A glutamate on one of the target's strands sat in the middle of this site, with phenylalanines, a proline and a methionine forming a hydrophobic patch beside it. The target was the toxin component of a MazF-family toxin-antitoxin system from Pediococcus, and the binder was a helical minibinder of 76 residues. Nothing was measured at the bench: all structures and binding effects were computed predictions.

Target sequence: MKINDIATAFVRYLKFDDGKRRPILIVKVKNEFVLAFKITSKFASKSKSVRKNYFEITQWKKANLKKPSWVNLNAQPLEFPIKMVGKSFGHLSEKDRVSFYEFLKKRY

Starting binder sequence: GSSDADDRLIARRIREFLREVAATGELPDAAPFVEGFTDEQRSSFHRAVPILHERKGLSASVSDAEILAAVRETLQ

The two are predicted to dock like this:
């Protein structure tokens, strides 16, 4: 698992549906945990101020996402135990990695 | 360093984390539950949660004694 991987943060609870499995973008990897941002397809319903902090993944098909998606930067990165994160299923394209880094620089 | 007070603090935070799992049905952001931890306490949290998951699942039925035991395994 590495930076710019796309994975699923998931708890196996066995009795309940899996409908809340959301992709995350890994931005830091430690021995026991990762830092990540949520990826969402729910952009159009957000206010203008919220949308300012959404990064568009323009090459979402290359990243193995199923639909147009954004990285939500309205909060600090989320923290998850690395063993509770699903296997990486995608990776940001080179173009989107460059754009993401530029997006972060403008915010900070 | 590890102490009995540190072990119990970590265990209480894991209990709160498990309550959030039960309430939402998904893996919550751990950051609120490790706030103020040293690096070692944070590592212990992140080692202990997967241990509990493998043994019992992340359910409300996990006892406080089981949580504390998992924490103590990670602070060796």
């Amino acid at each position: 698992m590495k930076i710019n991987d796309i994975a699923t943060a998931f708890v196996r609870y066995l009795k309940f549906d899996d409908g809340k499995r959301r992709p995350i973008l890994i931005v830091k990897v430690k021995n026991e945990f990762v830092l990540a941002f949520k990826i969402t397809s729910k952009f159009a319903s957000k206010s203008k101020s919220v949308r300012k902090n959404y990064f568009e993944i323009t090459q979402w098909k290359k990243a193995n996402l199923k639909k147009p998606s954004w990285v939500n930067l309205n909060a600090q990165p989320l923290e998850f135990p690395i063993k509770m994160v699903g296997k990486s299923f995608g990776h940001l394209s080179e173009k989107d990695r460059v754009s993401f880094y530029e997006f972060l620089k403008k915010r900070y | 360093g590890s102490s009995d007070a540190d072990d119990r603090l970590i265990a209480r935070r894991i209990r709160e984390f498990l309550r959030e799992v039960a309430a939402t049905g998904e893996l919550p952001d751990a950051a609120p539950f490790v706030e103020g931890f040293t690096d070692e306490q944070r590592s212990s949290f992140h080692r202990a949660v997967p241990i509990l998951h493998e043994r019992k699942g992340l359910s409300a039925s996990v006892s406080d004694a089981e949580i504390l035991a998992a924490v103590r395994e990670t602070l060796q």

That glutamate was target E79, which met binder D29, A30, R42 and H46 in the starting model. Each candidate was made from the working design, meaning the best design up to that point, and compared with it. Every swap below was in the binder.

The first candidate was E26L/R42E. Loop residue E26 had rested against target K20, while R42, in helix 3, had packed on target F33 and formed a salt bridge with E79. With these swaps, the binder was predicted to hold the target much more loosely, and both were dropped. The complex had no reliable modelled arrangement, so new contacts could not be assigned. Putting a negative charge opposite E79 plausibly turned attraction into repulsion, although losing the acid at 26 may also have mattered.

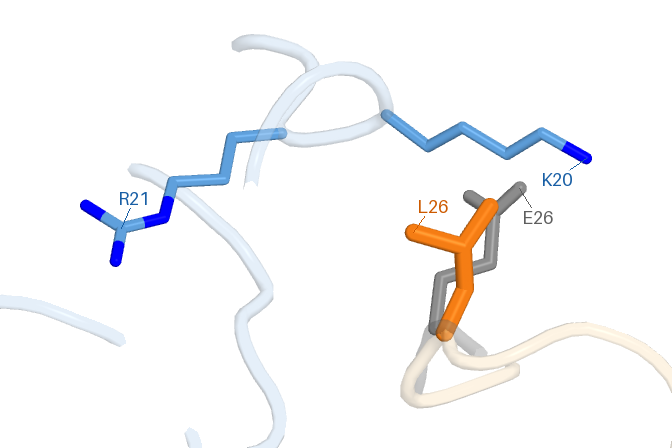
E26L overlaid on the earlier pose near target K20 and R21, with the old side chain gray, the new one orange and target residues blue. Dashes in these pictures mark polar contacts in a single prediction; the text follows the consensus of the predictions, so the two can differ.

H46Q changed a helix 3 histidine that had touched target E32, F33, E79 and P81 and hydrogen-bonded to E79. Against the working design, this variant lost heavily on predicted affinity, and H46 stayed. Its placement on the target was uncertain. Glutamine can also donate a hydrogen bond, so the result suggested that the flat, rigid ring mattered, perhaps by filling the space among those residues while holding its donor in position.

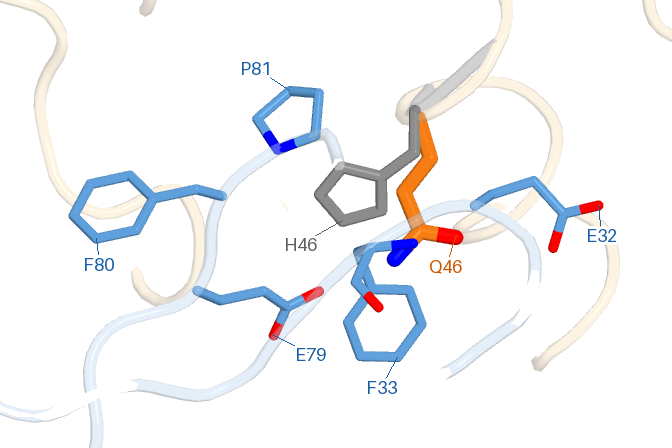
H46Q overlaid on the earlier pose among target E32, F33, E79, F80 and P81.

L27K/V49S altered two hydrophobic residues. L27, in the loop before helix 2, had lain on target A9, V11, F80 and M84, and V49, in helix 3, on target P81. Relative to the working design, the pair made the computed interaction far weaker and was discarded. No dependable pose emerged. Both swaps put polar groups against nonpolar surface, where shedding water is costly, and either could have caused the loss.

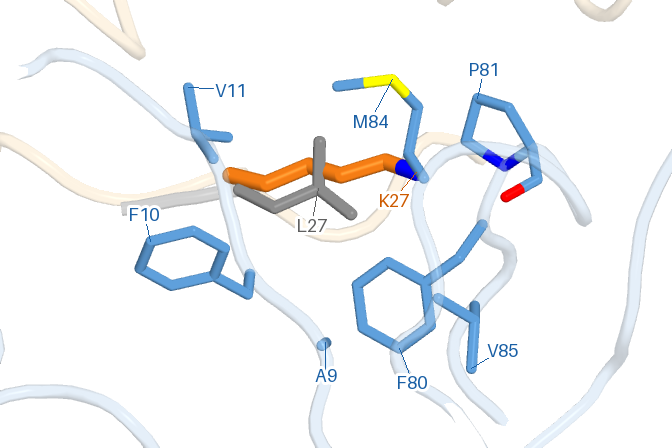
L27K overlaid on the earlier pose near target A9, V11, F80 and M84.

In L27F/P28I, the same leucine on the hydrophobic patch was replaced along with its neighbour P28, which had only grazed target E79 and F80. The predicted effect on binding was strongly negative, so neither swap was kept. The model could not seat this binder with confidence. Phenylalanine might have been too bulky for the leucine's place, or removing the proline might have loosened the loop.

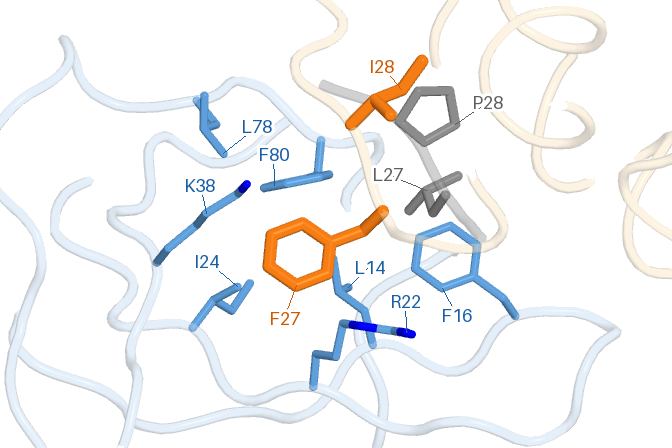
L27F/P28I with target L14, F16, R22, I24, K38, L78 and F80.

A30Y/G57L enlarged two small residues. A30, in helix 2, had sat against target E79 and shared a backbone-to-backbone hydrogen bond with it, whereas loop residue G57 had no lasting target contact. The binder with both swaps was predicted to fall far short of the working design and was set aside. Its binding geometry was unresolved. Such a close backbone approach may have left no room for tyrosine, though leucine could also have strained a loop shape that needed glycine.

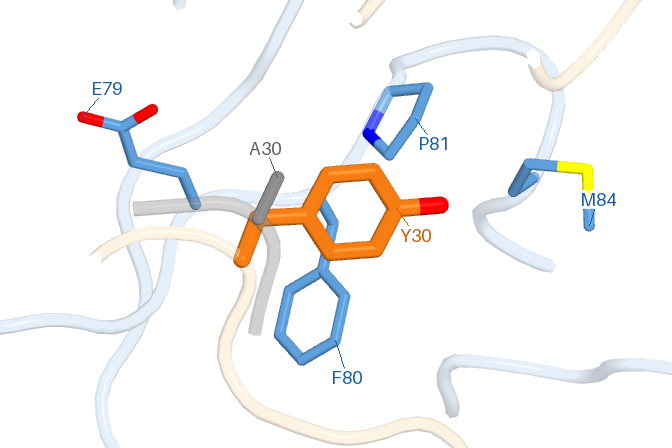
A30Y beside target E79, F80, P81 and M84.

R47L/L58M involved R47 of helix 3, which had packed and formed a salt bridge with target E32, and loop residue L58, which had leaned on target M84. Once these swaps were made, the modelled interaction was severely undermined, and the working design stood. No trustworthy contacts could be read. Leucine was probably a poor neighbour for the acidic E32, but the more flexible methionine at 58 could have shared the blame.

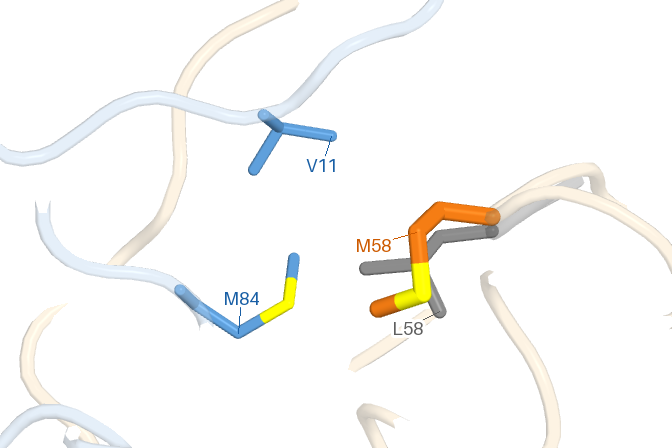
L58M overlaid on the earlier pose near target V11 and M84.

E26K reversed the charge of the loop glutamate that had touched target K20. On this swap alone, the prediction was much looser binding, and E26 was retained. The variant had no well-defined position on the target. The nearby target surface was basic, including K20 and K38, so an added lysine was probably repelled where glutamate had been attracted.

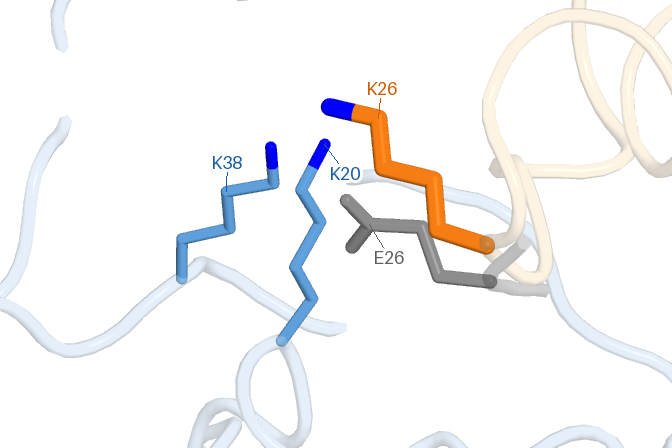
E26K overlaid on the earlier pose near target K20 and K38.

S59T added a methyl group to a loop serine that had made no consistent contact with the target. Against the working design, the variant won on predicted affinity and took its place. T59 made no consistent contact either, so the interface did not explain the gain. The branched side chain may have steadied its loop.

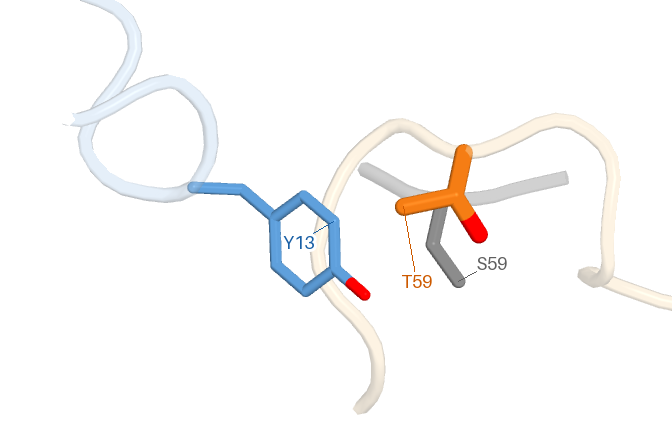
S59T with target Y13.

R42V/E54N replaced two helix 3 residues: the arginine that had lain on target F33 and paired with E79, and a glutamate that had brushed target R12. Relative to the working design, the expected interaction became far weaker, and the swaps went no further. The pose was too uncertain to interpret. Valine, like the glutamate tried earlier, could not supply a positive charge to E79. That was a plausible common cause, but both candidates had carried a second swap.

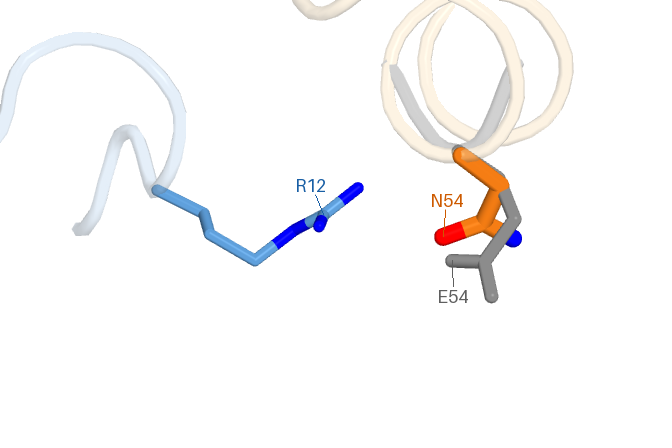
E54N overlaid on the earlier pose near target R12.

A31T changed a helix 2 alanine that had been in marginal contact with target E79. Its computed effect on binding was about neutral, and the working design kept A31. The threonine only skimmed target P77 and E79. This edge position apparently had room for a larger residue, but the added hydroxyl found no steady partner.

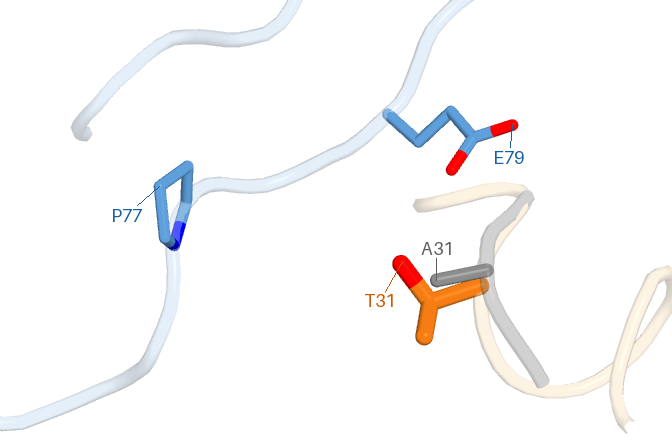
A31T beside target P77 and E79.

L27I changed only the branching of the leucine, which in the working design had rested on target V11, F80 and M84. The binder with L27I was predicted to underperform the working design by a wide margin and was rejected. It could not be placed reliably. Since isoleucine matches leucine in size and hydrophobicity, shape was the likely issue: branching close to the backbone may have spoiled the fit or the loop conformation. A need for leucine's particular shape also fitted the lysine and phenylalanine results.

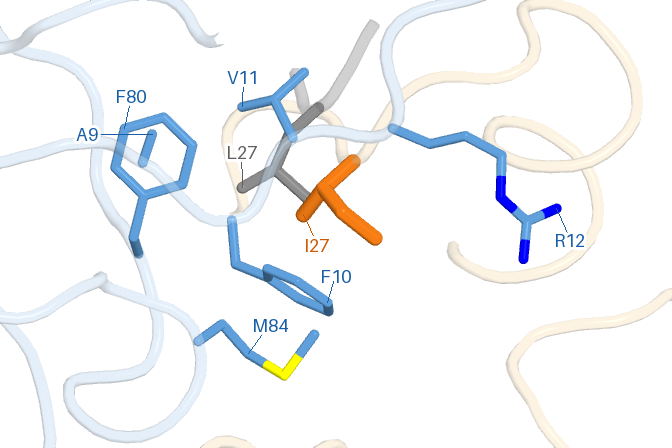
L27I near target A9, F10, V11, R12, F80 and M84.

R47H acted alone on the arginine that had lain along target E32 and formed a salt bridge with it. Once this swap was made, the predicted interaction was badly weakened, so R47 remained. The model gave no firm binding mode. Histidine is shorter than arginine and mostly uncharged at neutral pH. Together with the earlier leucine, it suggested that a long, basic side chain suited the position beside E32.

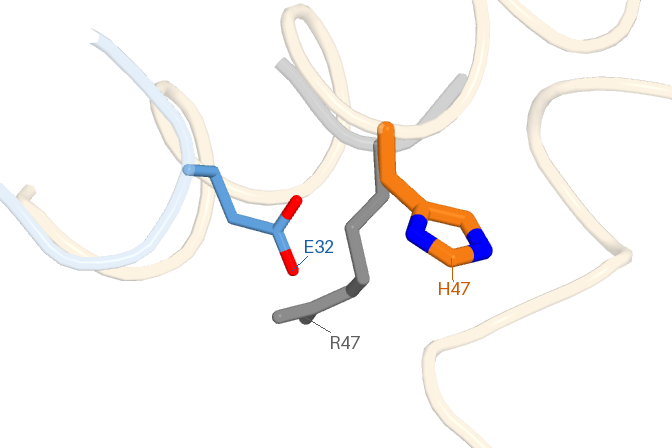
R47H beside target E32.

F17Y added a hydroxyl to a helix 1 phenylalanine that had no persistent target contact. This binder was predicted to grip the target more tightly and became the working design. Y17 made glancing contact with target P81, while binder R47 lost its salt bridge to E32. The longer side chain may have helped fill the edge of the interface, but so light a contact did not fully explain the gain. The result also suggested that R47 offered more than that salt bridge.

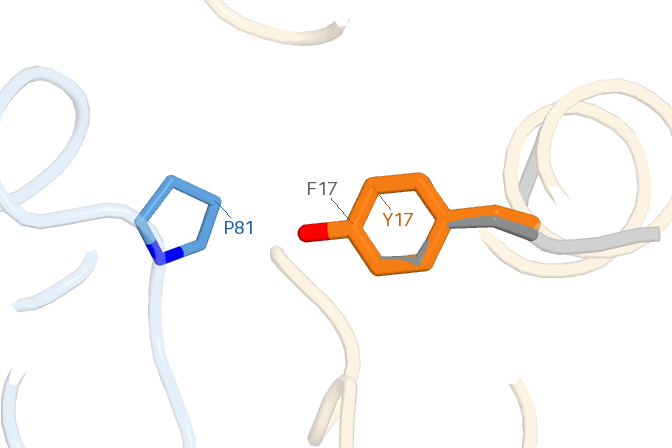
F17Y near target P81.

G25F/L58V changed two loop residues. G25 had made no regular target contact, and L58 had lightly touched target Y13 and M84. Against the working design, the variant lost badly on computed affinity and was abandoned. No convincing pose was found. The sparse earlier contacts did not account for the loss, though replacing glycine could have distorted the loop leading to E26 and L27, and valine could have packed less well at 58.

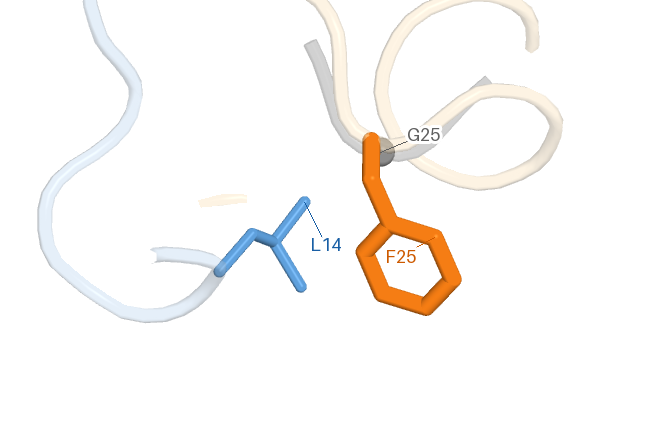
G25F overlaid on the earlier pose near target L14.

V34Y put an aromatic ring in place of a helix 2 valine that had just reached target E79. Relative to the working design, it made the predicted interaction much weaker, and V34 stayed. The new ring's contacts could not be established. Tyrosine may have crowded the groups around E79 or disturbed the binder's own packing.

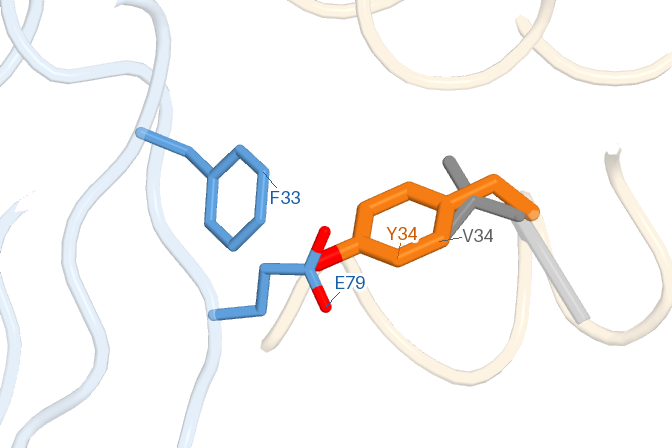
V34Y overlaid on the earlier pose near target F33 and E79.

G25P/L27K replaced the loop glycine, still without a steady target contact, and the leucine, which by then had settled on target F10, V11, F80 and M84. The expected effect on binding was sharply negative, and neither swap was adopted. The complex was again poorly defined. Lysine would have brought a charge onto the hydrophobic patch, and proline would have restricted the backbone, so either could have been responsible.

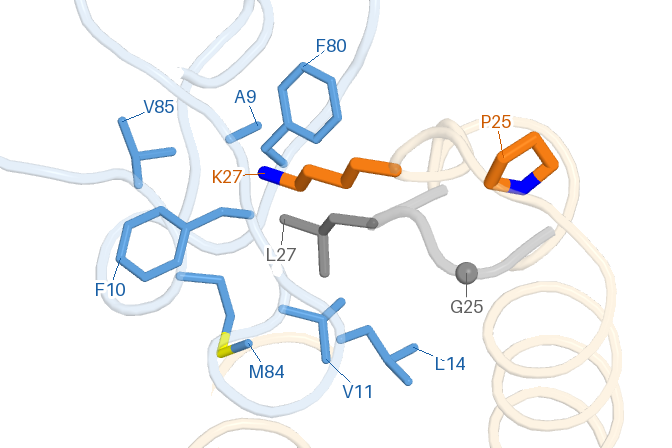
G25P/L27K overlaid on the earlier pose near target F10, V11, L14, F80 and M84.

D29N/A31T combined two swaps around the start of helix 2. Loop residue D29 had packed on target L78 and hydrogen-bonded to the backbone of E79, which A31 had only grazed. The binder with this pair was predicted to outbind the working design and replaced it. N29 kept the aspartate's contacts, and T31 now hydrogen-bonded to E79. Removing a negative charge near E79 may have eased repulsion and helped the threonine engage. A31T alone had been neutral, but before F17Y was present, and D29N was never tried alone, so the credit could not be divided.

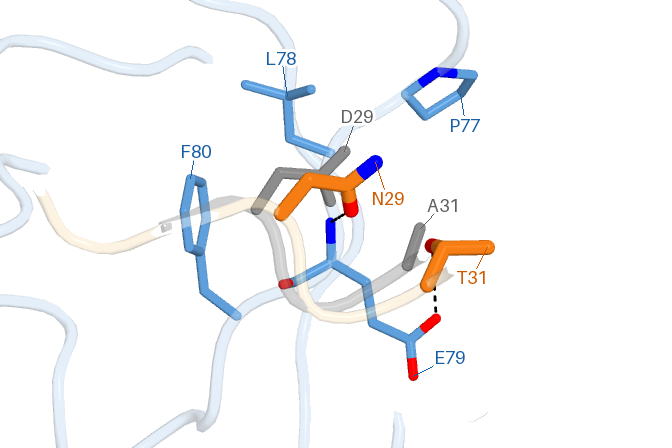
D29N/A31T beside target P77, L78, E79 and F80.

The best design overall carried F17Y/D29N/A31T/S59T. It was predicted to bind far better than the starting design, with a confidently modelled interface.

Final binder sequence: GSSDADDRLIARRIREYLREVAATGELPNATPFVEGFTDEQRSSFHRAVPILHERKGLTASVSDAEILAAVRETLQ

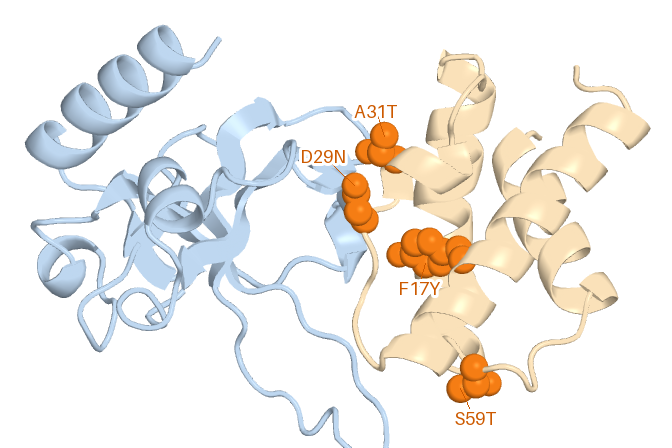
The whole final complex, with the target pale blue, the binder pale orange and the side chains that differed from the start as orange spheres.

The predictions favored a binder that gripped target E79 by both backbone and side chain. In the final model, N29 and a small A30 hydrogen-bonded along its backbone, T31 and H46 added further hydrogen bonds, and R42 supplied a salt bridge. The neighbouring hydrophobic patch called for closely fitted side chains: leucine at 27 on target V11, F80 and M84, with V49, P50 and H53 covering the stretch from P81 to M84. Binder V21 also packed on target Y13.

At the edges, the models preferred an acid at 26, which ended up forming salt bridges with target R22 and K38, and an arginine at 47 lying against target E32. Tyrosine at 17 and threonine at 59 were favored despite little or no direct contact. The clearest things to avoid, each predicted to be costly on its own, were reversing the charge at 26, changing the leucine's branching at 27, putting a bulky ring at 34, losing the ring at 46 and shortening the arginine at 47. Paired swaps argued less directly against removing the positive charge at 42, putting polar groups on the hydrophobic patch, enlarging A30, or replacing L58 or the loop glycines at 25 and 57.